The starting design was a helical minibinder of 94 residues, modelled against L-2-amino-thiazoline-4-carboxylic acid hydrolase from Thermodesulfobacteriota. All structures and effects on binding described here were computed, not measured.

Target sequence: MLARVYRVLCPQVGPEKALAVIRSAVEGAAEAAGREFAASAAEGPCLAHFATVVDRWREGNALEIEDLRVTERELSFRVTRCAYAELYRSMGLSETLAHTLSCSRDGAFVRGYHPGLRMEREGTIVEGHGSCRFRFLWVPSGD

Starting design: LRRRIAAIYQRLLRLLRQAVAEPDLDRQGAIFEKIFGELEKLIQIVAENNNEGNPEQRQIRELALRAIASFLQKIAYEFFVKGGLEGHERFLRA

Three of the binder's helices met the target. Helix 2 laid Ile35, Phe36 and Ile43 along the beginning of the target chain, from Met1 to Leu9, while its Glu33 formed a salt bridge with target Arg4. Helix 3 placed Gln73, Tyr77 and Val81 over an alanine-rich surface around target Ala29, and set Phe80 among target Leu2, Val26, Leu101 and Arg105. Helix 4 covered target Tyr84, Leu87, Tyr88 and Met91, and the backbone at the binder's C-terminal end formed hydrogen bonds with that of target Met1. This design was the first baseline, and a variant replaced the baseline only when it was predicted to be better.

## Variant 1: Y77L

The change Y77L, in helix 3, was predicted to be harmless. Tyr77 had rested against target Ala29, Ala32 and Ala33 and hydrogen-bonded to Glu36. Leucine kept only the contacts with Ala29 and Ala33, and binder Phe80 lost its backbone hydrogen bond to target Arg105. A smaller nonpolar side chain apparently served this alanine surface about as well, but with no gain, the baseline stood.

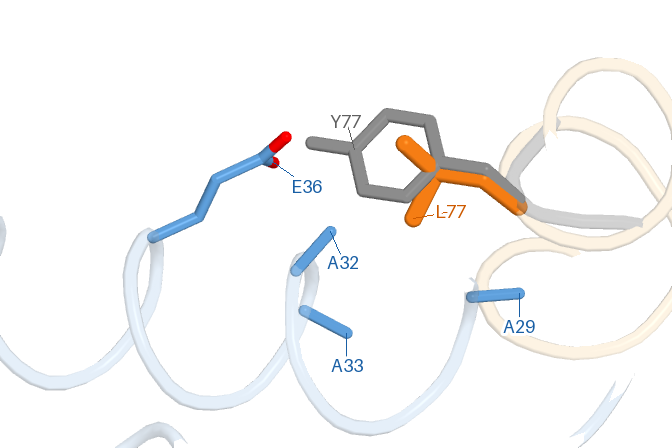
Y77L, with the old side chain in gray, the new one in orange, and target Ala29, Ala32, Ala33 and Glu36 in blue. The close-ups each come from a single predicted structure, whose polar contacts are dashed; the text goes by what most predictions agree on, which may be fewer bonds.

## Variant 2: Q73L and L85Y

Together, Q73L in helix 3 and L85Y in helix 4 had a neutral predicted effect. Leu73 covered target Ala25, Gly28 and Ala29, just as glutamine had. Tyr85 stayed against target Ala83 and Tyr84 but exchanged Ala62 for Leu87, and binder His88 lost its hydrogen bond to target Arg105. Much the same surface remained covered, and neither change was kept.

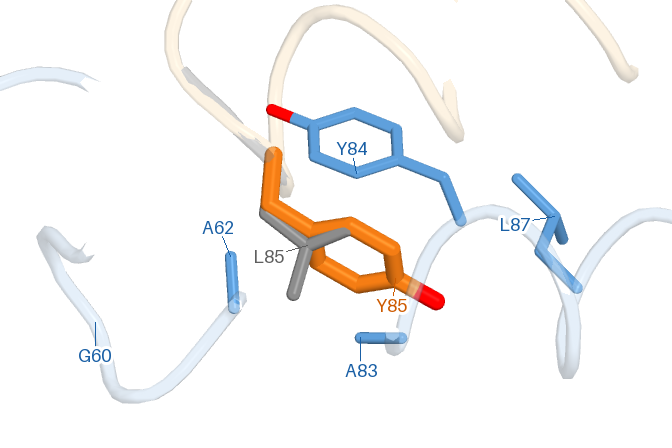
L85Y beside target Ala62, Ala83, Tyr84 and Leu87.

## Variant 3: L85P

L85P was predicted to be very harmful and was discarded. Leucine had spanned target Ala62, Ala83 and Tyr84, whereas proline reached only Ala62. Farther along the binder, His88 lost its hydrogen bond to target Arg105, and Arg93 let go of target Ser90 and Met91. Proline lacks an amide hydrogen and restricts the backbone, so it probably disturbed helix 4 as well as covering less surface.

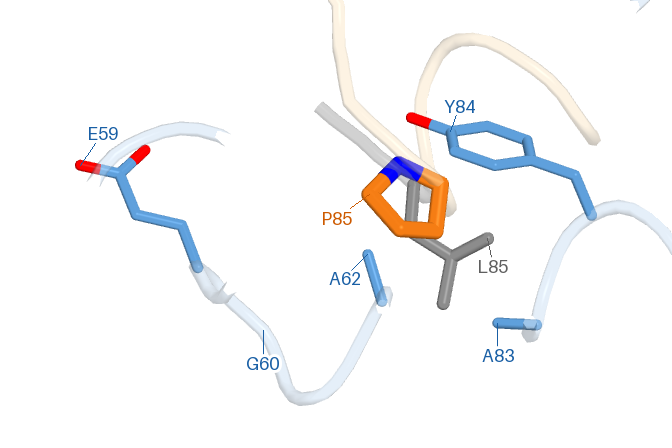
L85P near target Ala62, Ala83 and Tyr84.

## Variant 4: Y77F and F80K

Combining Y77F and F80K in helix 3 was harmful in the prediction, so neither was retained. Phe77 kept the alanine contacts but had no hydroxyl to offer target Glu36. Lys80 gained a hydrogen bond to the backbone of target Leu101, but gave up the nonpolar contacts with Leu2, Val26 and Leu101 and brought a positive charge close to Arg105. Since leucine had been tolerated at position 77, the lysine was the likelier cause, although it was not tested alone.

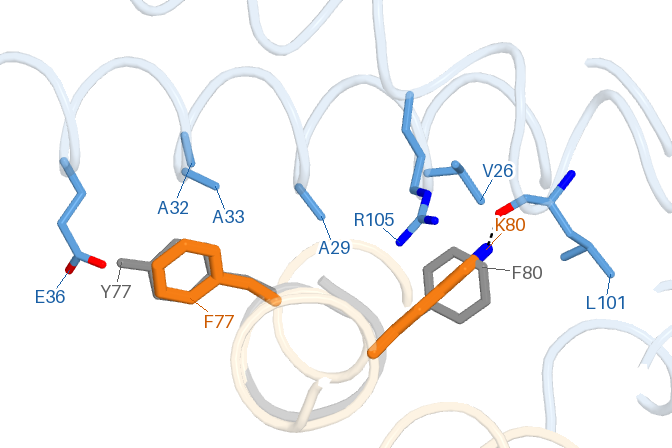
F80K and Y77F with target Val26, Ala29, Glu36, Leu101 and Arg105.

## Variant 5: F91Y

Adding a hydroxyl through F91Y, in helix 4, was predicted to be harmful. Like phenylalanine, tyrosine lay against target Met1 and Leu2 and made a backbone hydrogen bond with Met1. Binder His88 lost its bond to target Arg105, but that had also happened in the neutral variant 2. The contacts therefore did not explain the result, and Phe91 stayed.

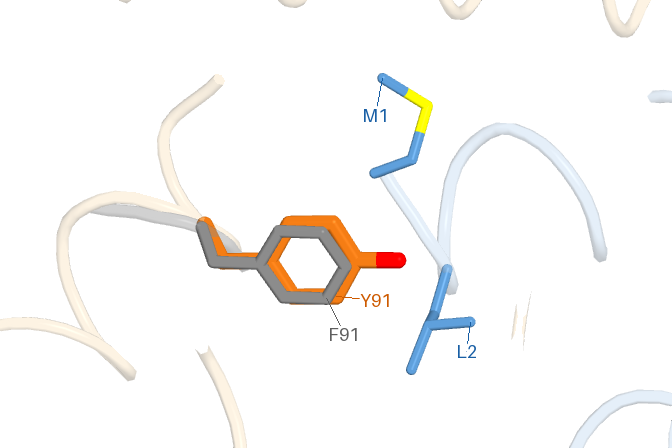
F91Y next to target Met1 and Leu2.

## Variant 6: L92E

L92E, in helix 4, was predicted to be helpful and became part of the baseline. Leucine had leaned on target Tyr88 and Met91. Glutamate left Met91, touched Leu2, and added hydrogen bonds to target Tyr88 and the backbone of Met1 and Leu2.

Target Leu2 begins a helix, where exposed amide groups and a partial positive charge generally suit a carboxylate. That match probably outweighed the loss of binder Ile35's contact with target Met1 and of the hydrogen bonds from binder Phe80 and His88 to target Arg105.

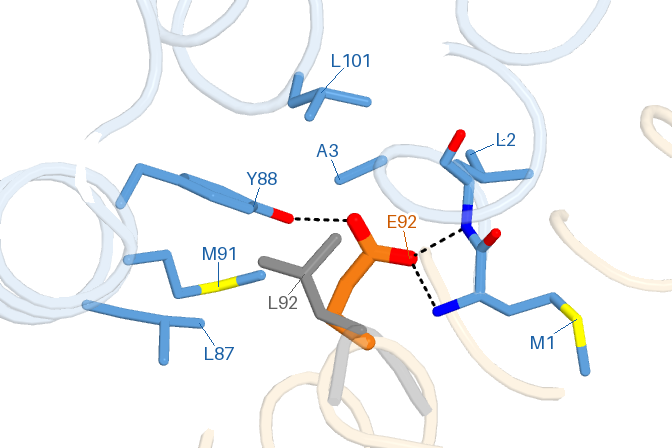
L92E among target Met1, Leu2, Tyr88 and Met91.

## Variant 7: F32L

The prediction for F32L, in helix 2, was that it would be harmful. Both side chains touched target Met1 in the Glu92 background, so the local contact offered little explanation. Elsewhere, binder Glu92 lost its hydrogen bond to target Tyr88, and binder Ala94 switched its backbone bond from target Met1 to Arg4. The larger ring, which was kept, may have helped hold this region in place.

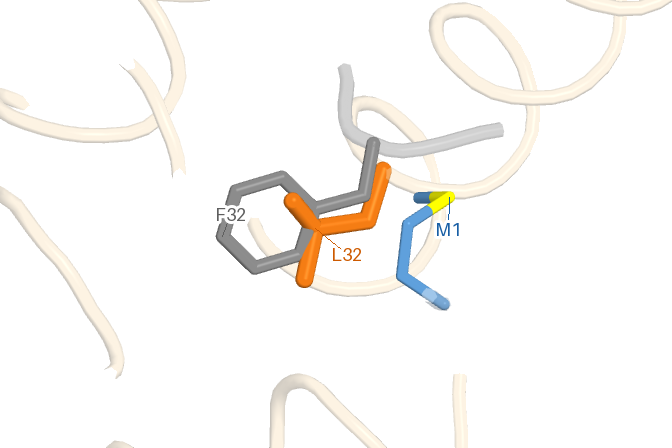
F32L beside target Met1.

## Variant 8: F36L and F80S

Replacing two rings at once, with F36L in helix 2 and F80S in helix 3, was predicted to be harmful. Leu36 still met target Met1 and Arg4 but no longer reached Val5. Ser80 merely grazed target Arg105, losing Leu2, Val26 and Leu101, and binder Glu92 lost its bond to target Tyr88. Reduced coverage was a plausible cause, though it could not be assigned to either change alone. Both were dropped.

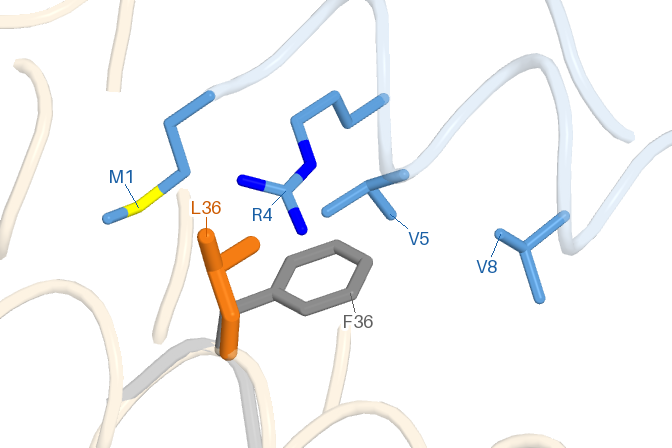
F36L against target Met1, Arg4, Val5 and Val8.

## Variant 9: F80R

F80R came out as helpful in the prediction and joined Glu92 in the baseline. Arginine kept phenylalanine's contact with target Leu2 and traded its other packing for hydrogen bonds to target Tyr88 and the backbone of Leu101. These apparently compensated for the like charge of target Arg105 nearby.

Lysine in variant 4 had also reached target Leu101, but neither Leu2 nor Tyr88. Arginine's longer reach and branched hydrogen-bonding group may have made the difference, although that earlier binder also differed at positions 77 and 92.

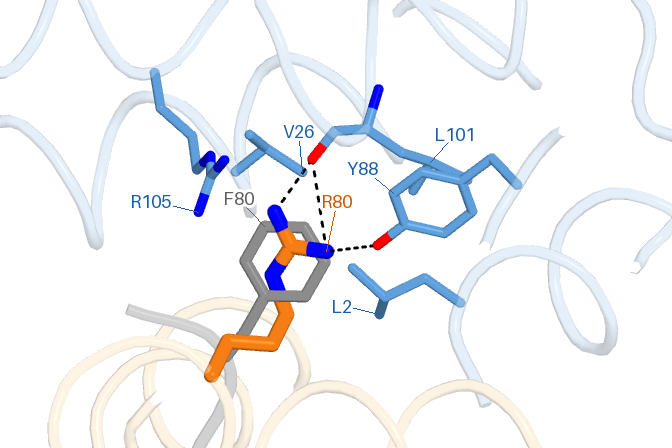
F80R among target Leu2, Val26, Tyr88, Leu101 and Arg105.

## Variant 10: E92R

Reversing a charge with E92R was predicted to be very harmful. Glutamate had bonded to target Tyr88 and the Leu2 backbone, but the arginine variant could not be placed reliably on the target, so no new contacts could be read. A bulky cation was presumably ill suited to the start of a target helix, especially with binder Arg80 nearby. Glu92 was retained.

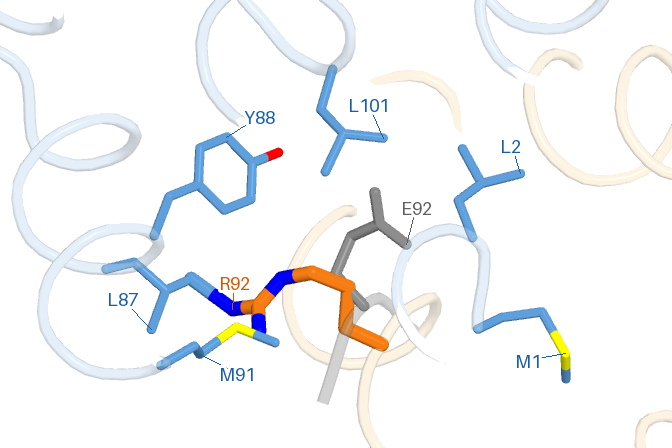
E92R with target Met1, Leu2, Tyr88 and Leu101.

## Variant 11: A69F

A69F, in helix 3, was predicted to be harmless. Alanine had only brushed target Val21, Ser24 and Ala25, while phenylalanine settled against Ser24 and Ala25. There was evidently room for a ring, but closer contact with these small residues brought no clear benefit, and the baseline kept alanine.

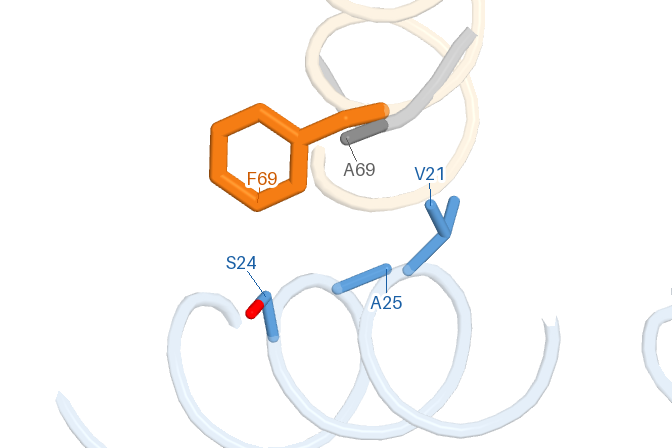
A69F near target Val21, Ser24 and Ala25.

## Variant 12: E33N and L72R

The pair E33N in helix 2 and L72R in helix 3 was predicted to be severely harmful and was rejected. Asn33 lost the salt bridge to target Arg4 and found no lasting partner. Arg72 kept leucine's contact with target Leu2 but left Val5, bonding instead to Tyr88 and the Leu101 backbone, close to Arg105.

The binder shifted, with Phe32 and Phe36 leaving target Met1 and binder Glu40 taking over the salt bridge. Arg72 may have competed with binder Arg80 for the same partners, but the effects of the two changes were not separated.

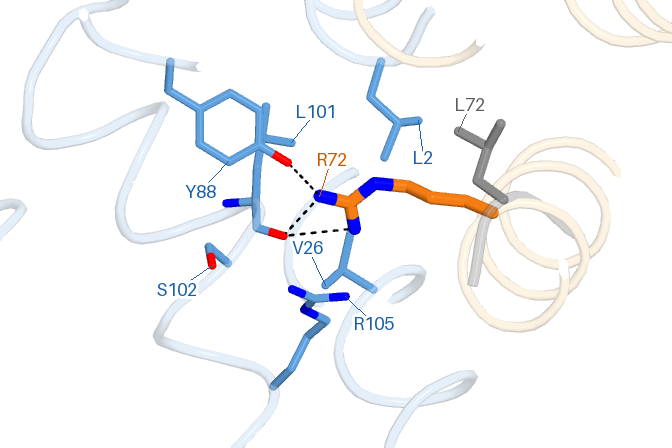
L72R, with the old binder laid onto the new pose, near target Leu2, Tyr88, Leu101 and Arg105.

## Variant 13: L85Y

Tried alone, L85Y was neutral in the prediction and was not adopted. Tyrosine covered target Ala62, Ala83 and Tyr84, as leucine had. Taken with variants 2 and 3, this suggested that the site accepted either an aliphatic or an aromatic side chain, provided it was large enough and compatible with a helix.

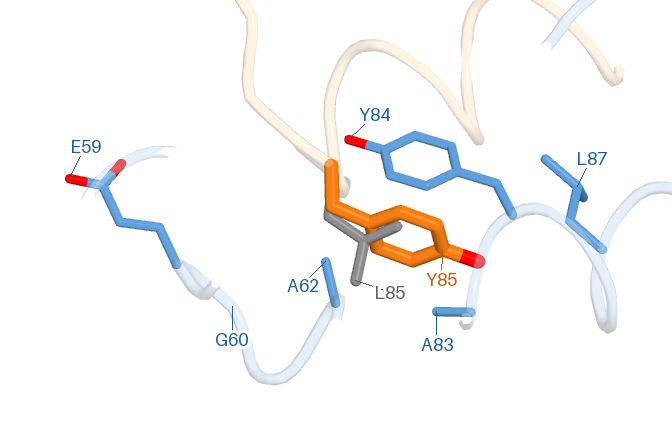
L85Y over target Ala62, Ala83, Tyr84 and Leu87.

## Variant 14: E92I

E92I was predicted to be strongly harmful, leaving the baseline unchanged. Isoleucine made nonpolar contacts with target Leu87, Tyr88 and Met91, but the hydrogen bonds to Met1, Leu2 and Tyr88 disappeared. Binder Arg93 also lost hold of target Leu87 and Ser90. Even the original leucine had preserved the backbone bond to target Met1, so isoleucine's branching near the backbone may have added to the cost of removing the carboxylate.

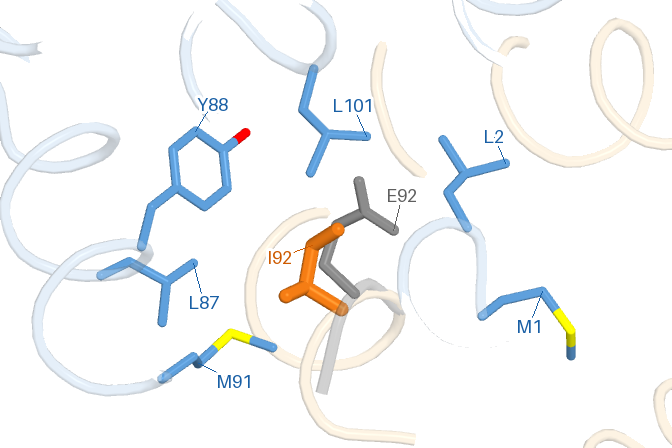
E92I among target Met1, Leu2, Leu87, Tyr88 and Met91.

## Variant 15: E89A

Trimming a helix 4 side chain with E89A was predicted to be harmless, and the change was not kept. Alanine touched target Leu87 as glutamate had. Unlike binder Glu92, this glutamate had no polar partner on the target, which probably made its carboxylate dispensable.

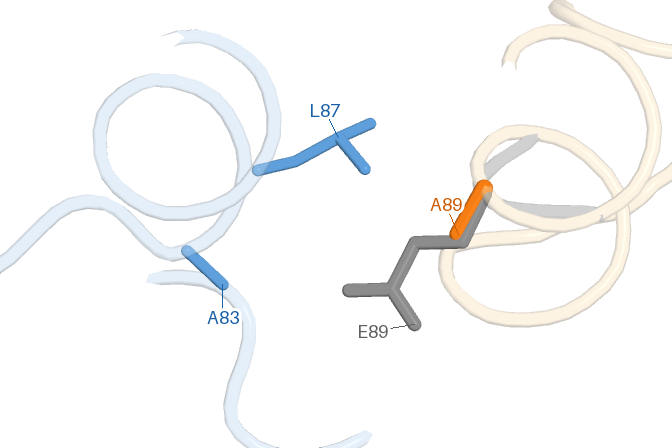
E89A beside target Ala83 and Leu87.

## Variant 16: Q73E and R80F

Q73E together with the reversion R80F was predicted to be harmful, and the baseline stood. Glu73 covered the same target Ala25, Gly28 and Ala29 as glutamine, though they offered no counter-charge. Phe80 regained its packing among target Leu2, Val26, Leu101 and Arg105 but lost the hydrogen bonds to Tyr88 and Leu101. The result agreed with the preference for arginine in variant 9, although Glu73 might also have contributed.

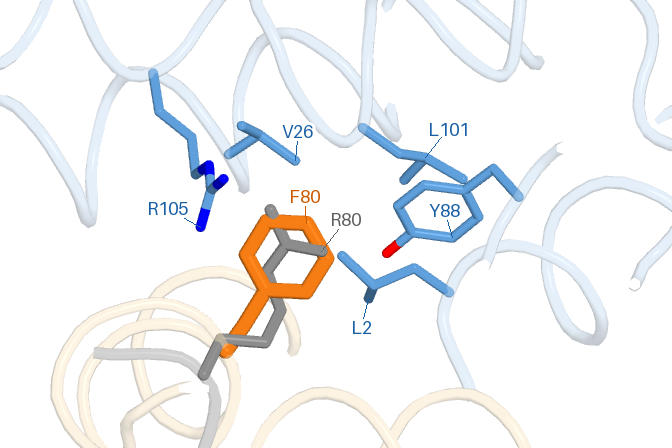
R80F with target Leu2, Val26, Tyr88, Leu101 and Arg105.

## Variant 17: F36N and E92Y

For F36N with E92Y, the predicted effect was very harmful. Asn36 touched only target Arg4, abandoning Met1 and Val5. Tyr92 kept the backbone bond to target Met1 and lay against Leu2, Tyr88 and Leu101, but lacked glutamate's hydrogen bonds to Leu2 and Tyr88. Binder Arg80 also lost its bond to target Tyr88. Either the lost nonpolar cover or the disrupted polar network could have been responsible, and neither change was carried forward.

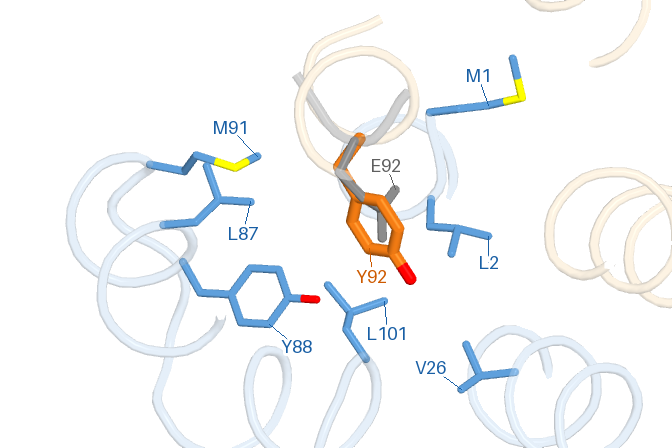
E92Y near target Met1, Leu2, Tyr88 and Leu101.

## Variant 18: K74L and F91V

K74L in helix 3 and F91V in helix 4 were jointly predicted to be helpful, and both entered the baseline. Neither lysine nor leucine at position 74 made lasting contact with the target. Val91 kept the backbone hydrogen bond to target Met1 but lost the ring's contacts with Met1 and Leu2. Binder Ile35 replaced Phe32 against target Met1, while binder Arg80 and Glu92 no longer pressed against target Leu2.

These contacts did not account for the gain. Better packing within the binder was possible, but neither change could be credited alone.

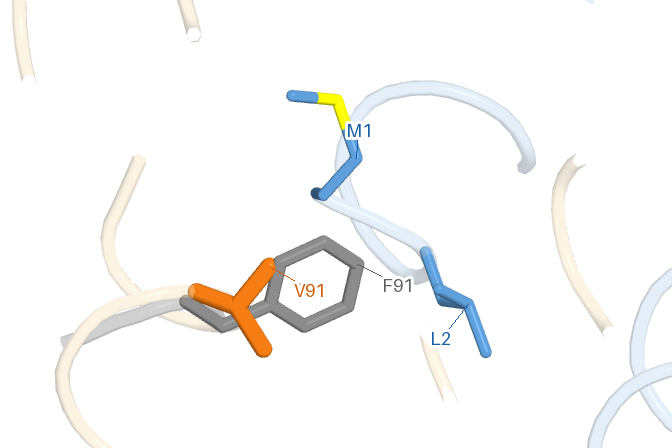
F91V next to target Met1 and Leu2.

## The resulting design

The best design was variant 18, which carried K74L, F80R, F91V and L92E. It was predicted to be far better than the starting design, and its interface was modelled with confidence.

Final design: LRRRIAAIYQRLLRLLRQAVAEPDLDRQGAIFEKIFGELEKLIQIVAENNNEGNPEQRQIRELALRAIASFLQLIAYEFRVKGGLEGHERVERA

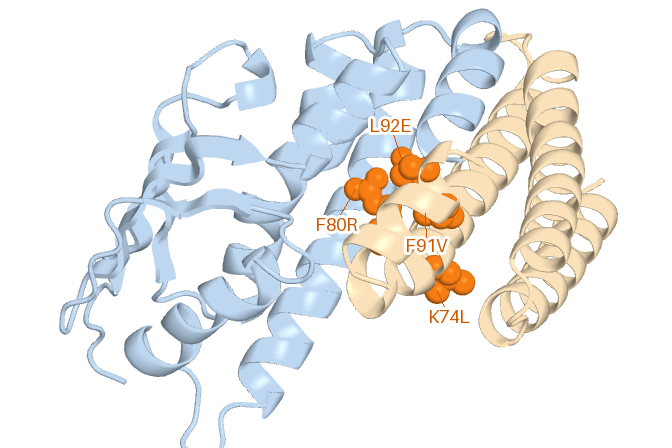
The whole final complex, with the target in pale blue, the binder in pale orange and the side chains changed by K74L, F80R, F91V and L92E as orange spheres.

## What this target wants from a binder

The predictions favored a polar network surrounded by nonpolar contacts. The clearest preference was for glutamate at binder position 92, bonding to target Tyr88 and the backbone at the start of the first target helix. Arginine was preferred at position 80, where it linked target Tyr88 to the Leu101 backbone. In both places, a well-matched charged side chain did better than the original hydrophobic one.

Around them, the favored design kept binder Phe36 and Leu72 against the first target helix, Glu33 paired with target Arg4, and its C-terminal backbone bonded to target Met1. Those three side chains were changed only in paired variants, so their individual weight remained uncertain. Position 32 favored phenylalanine over leucine, and position 85 suited leucine or tyrosine. Val91 was supported only in company with Leu74, while positions 69, 73, 77 and 89 each tolerated a nonpolar replacement without gain.

The predictions argued against arginine or isoleucine at binder position 92, proline at 85 and tyrosine at 91. Less directly, they disfavored shrinking the side chains at 36 and 80, or placing arginine at 72 while removing the salt bridge at 33.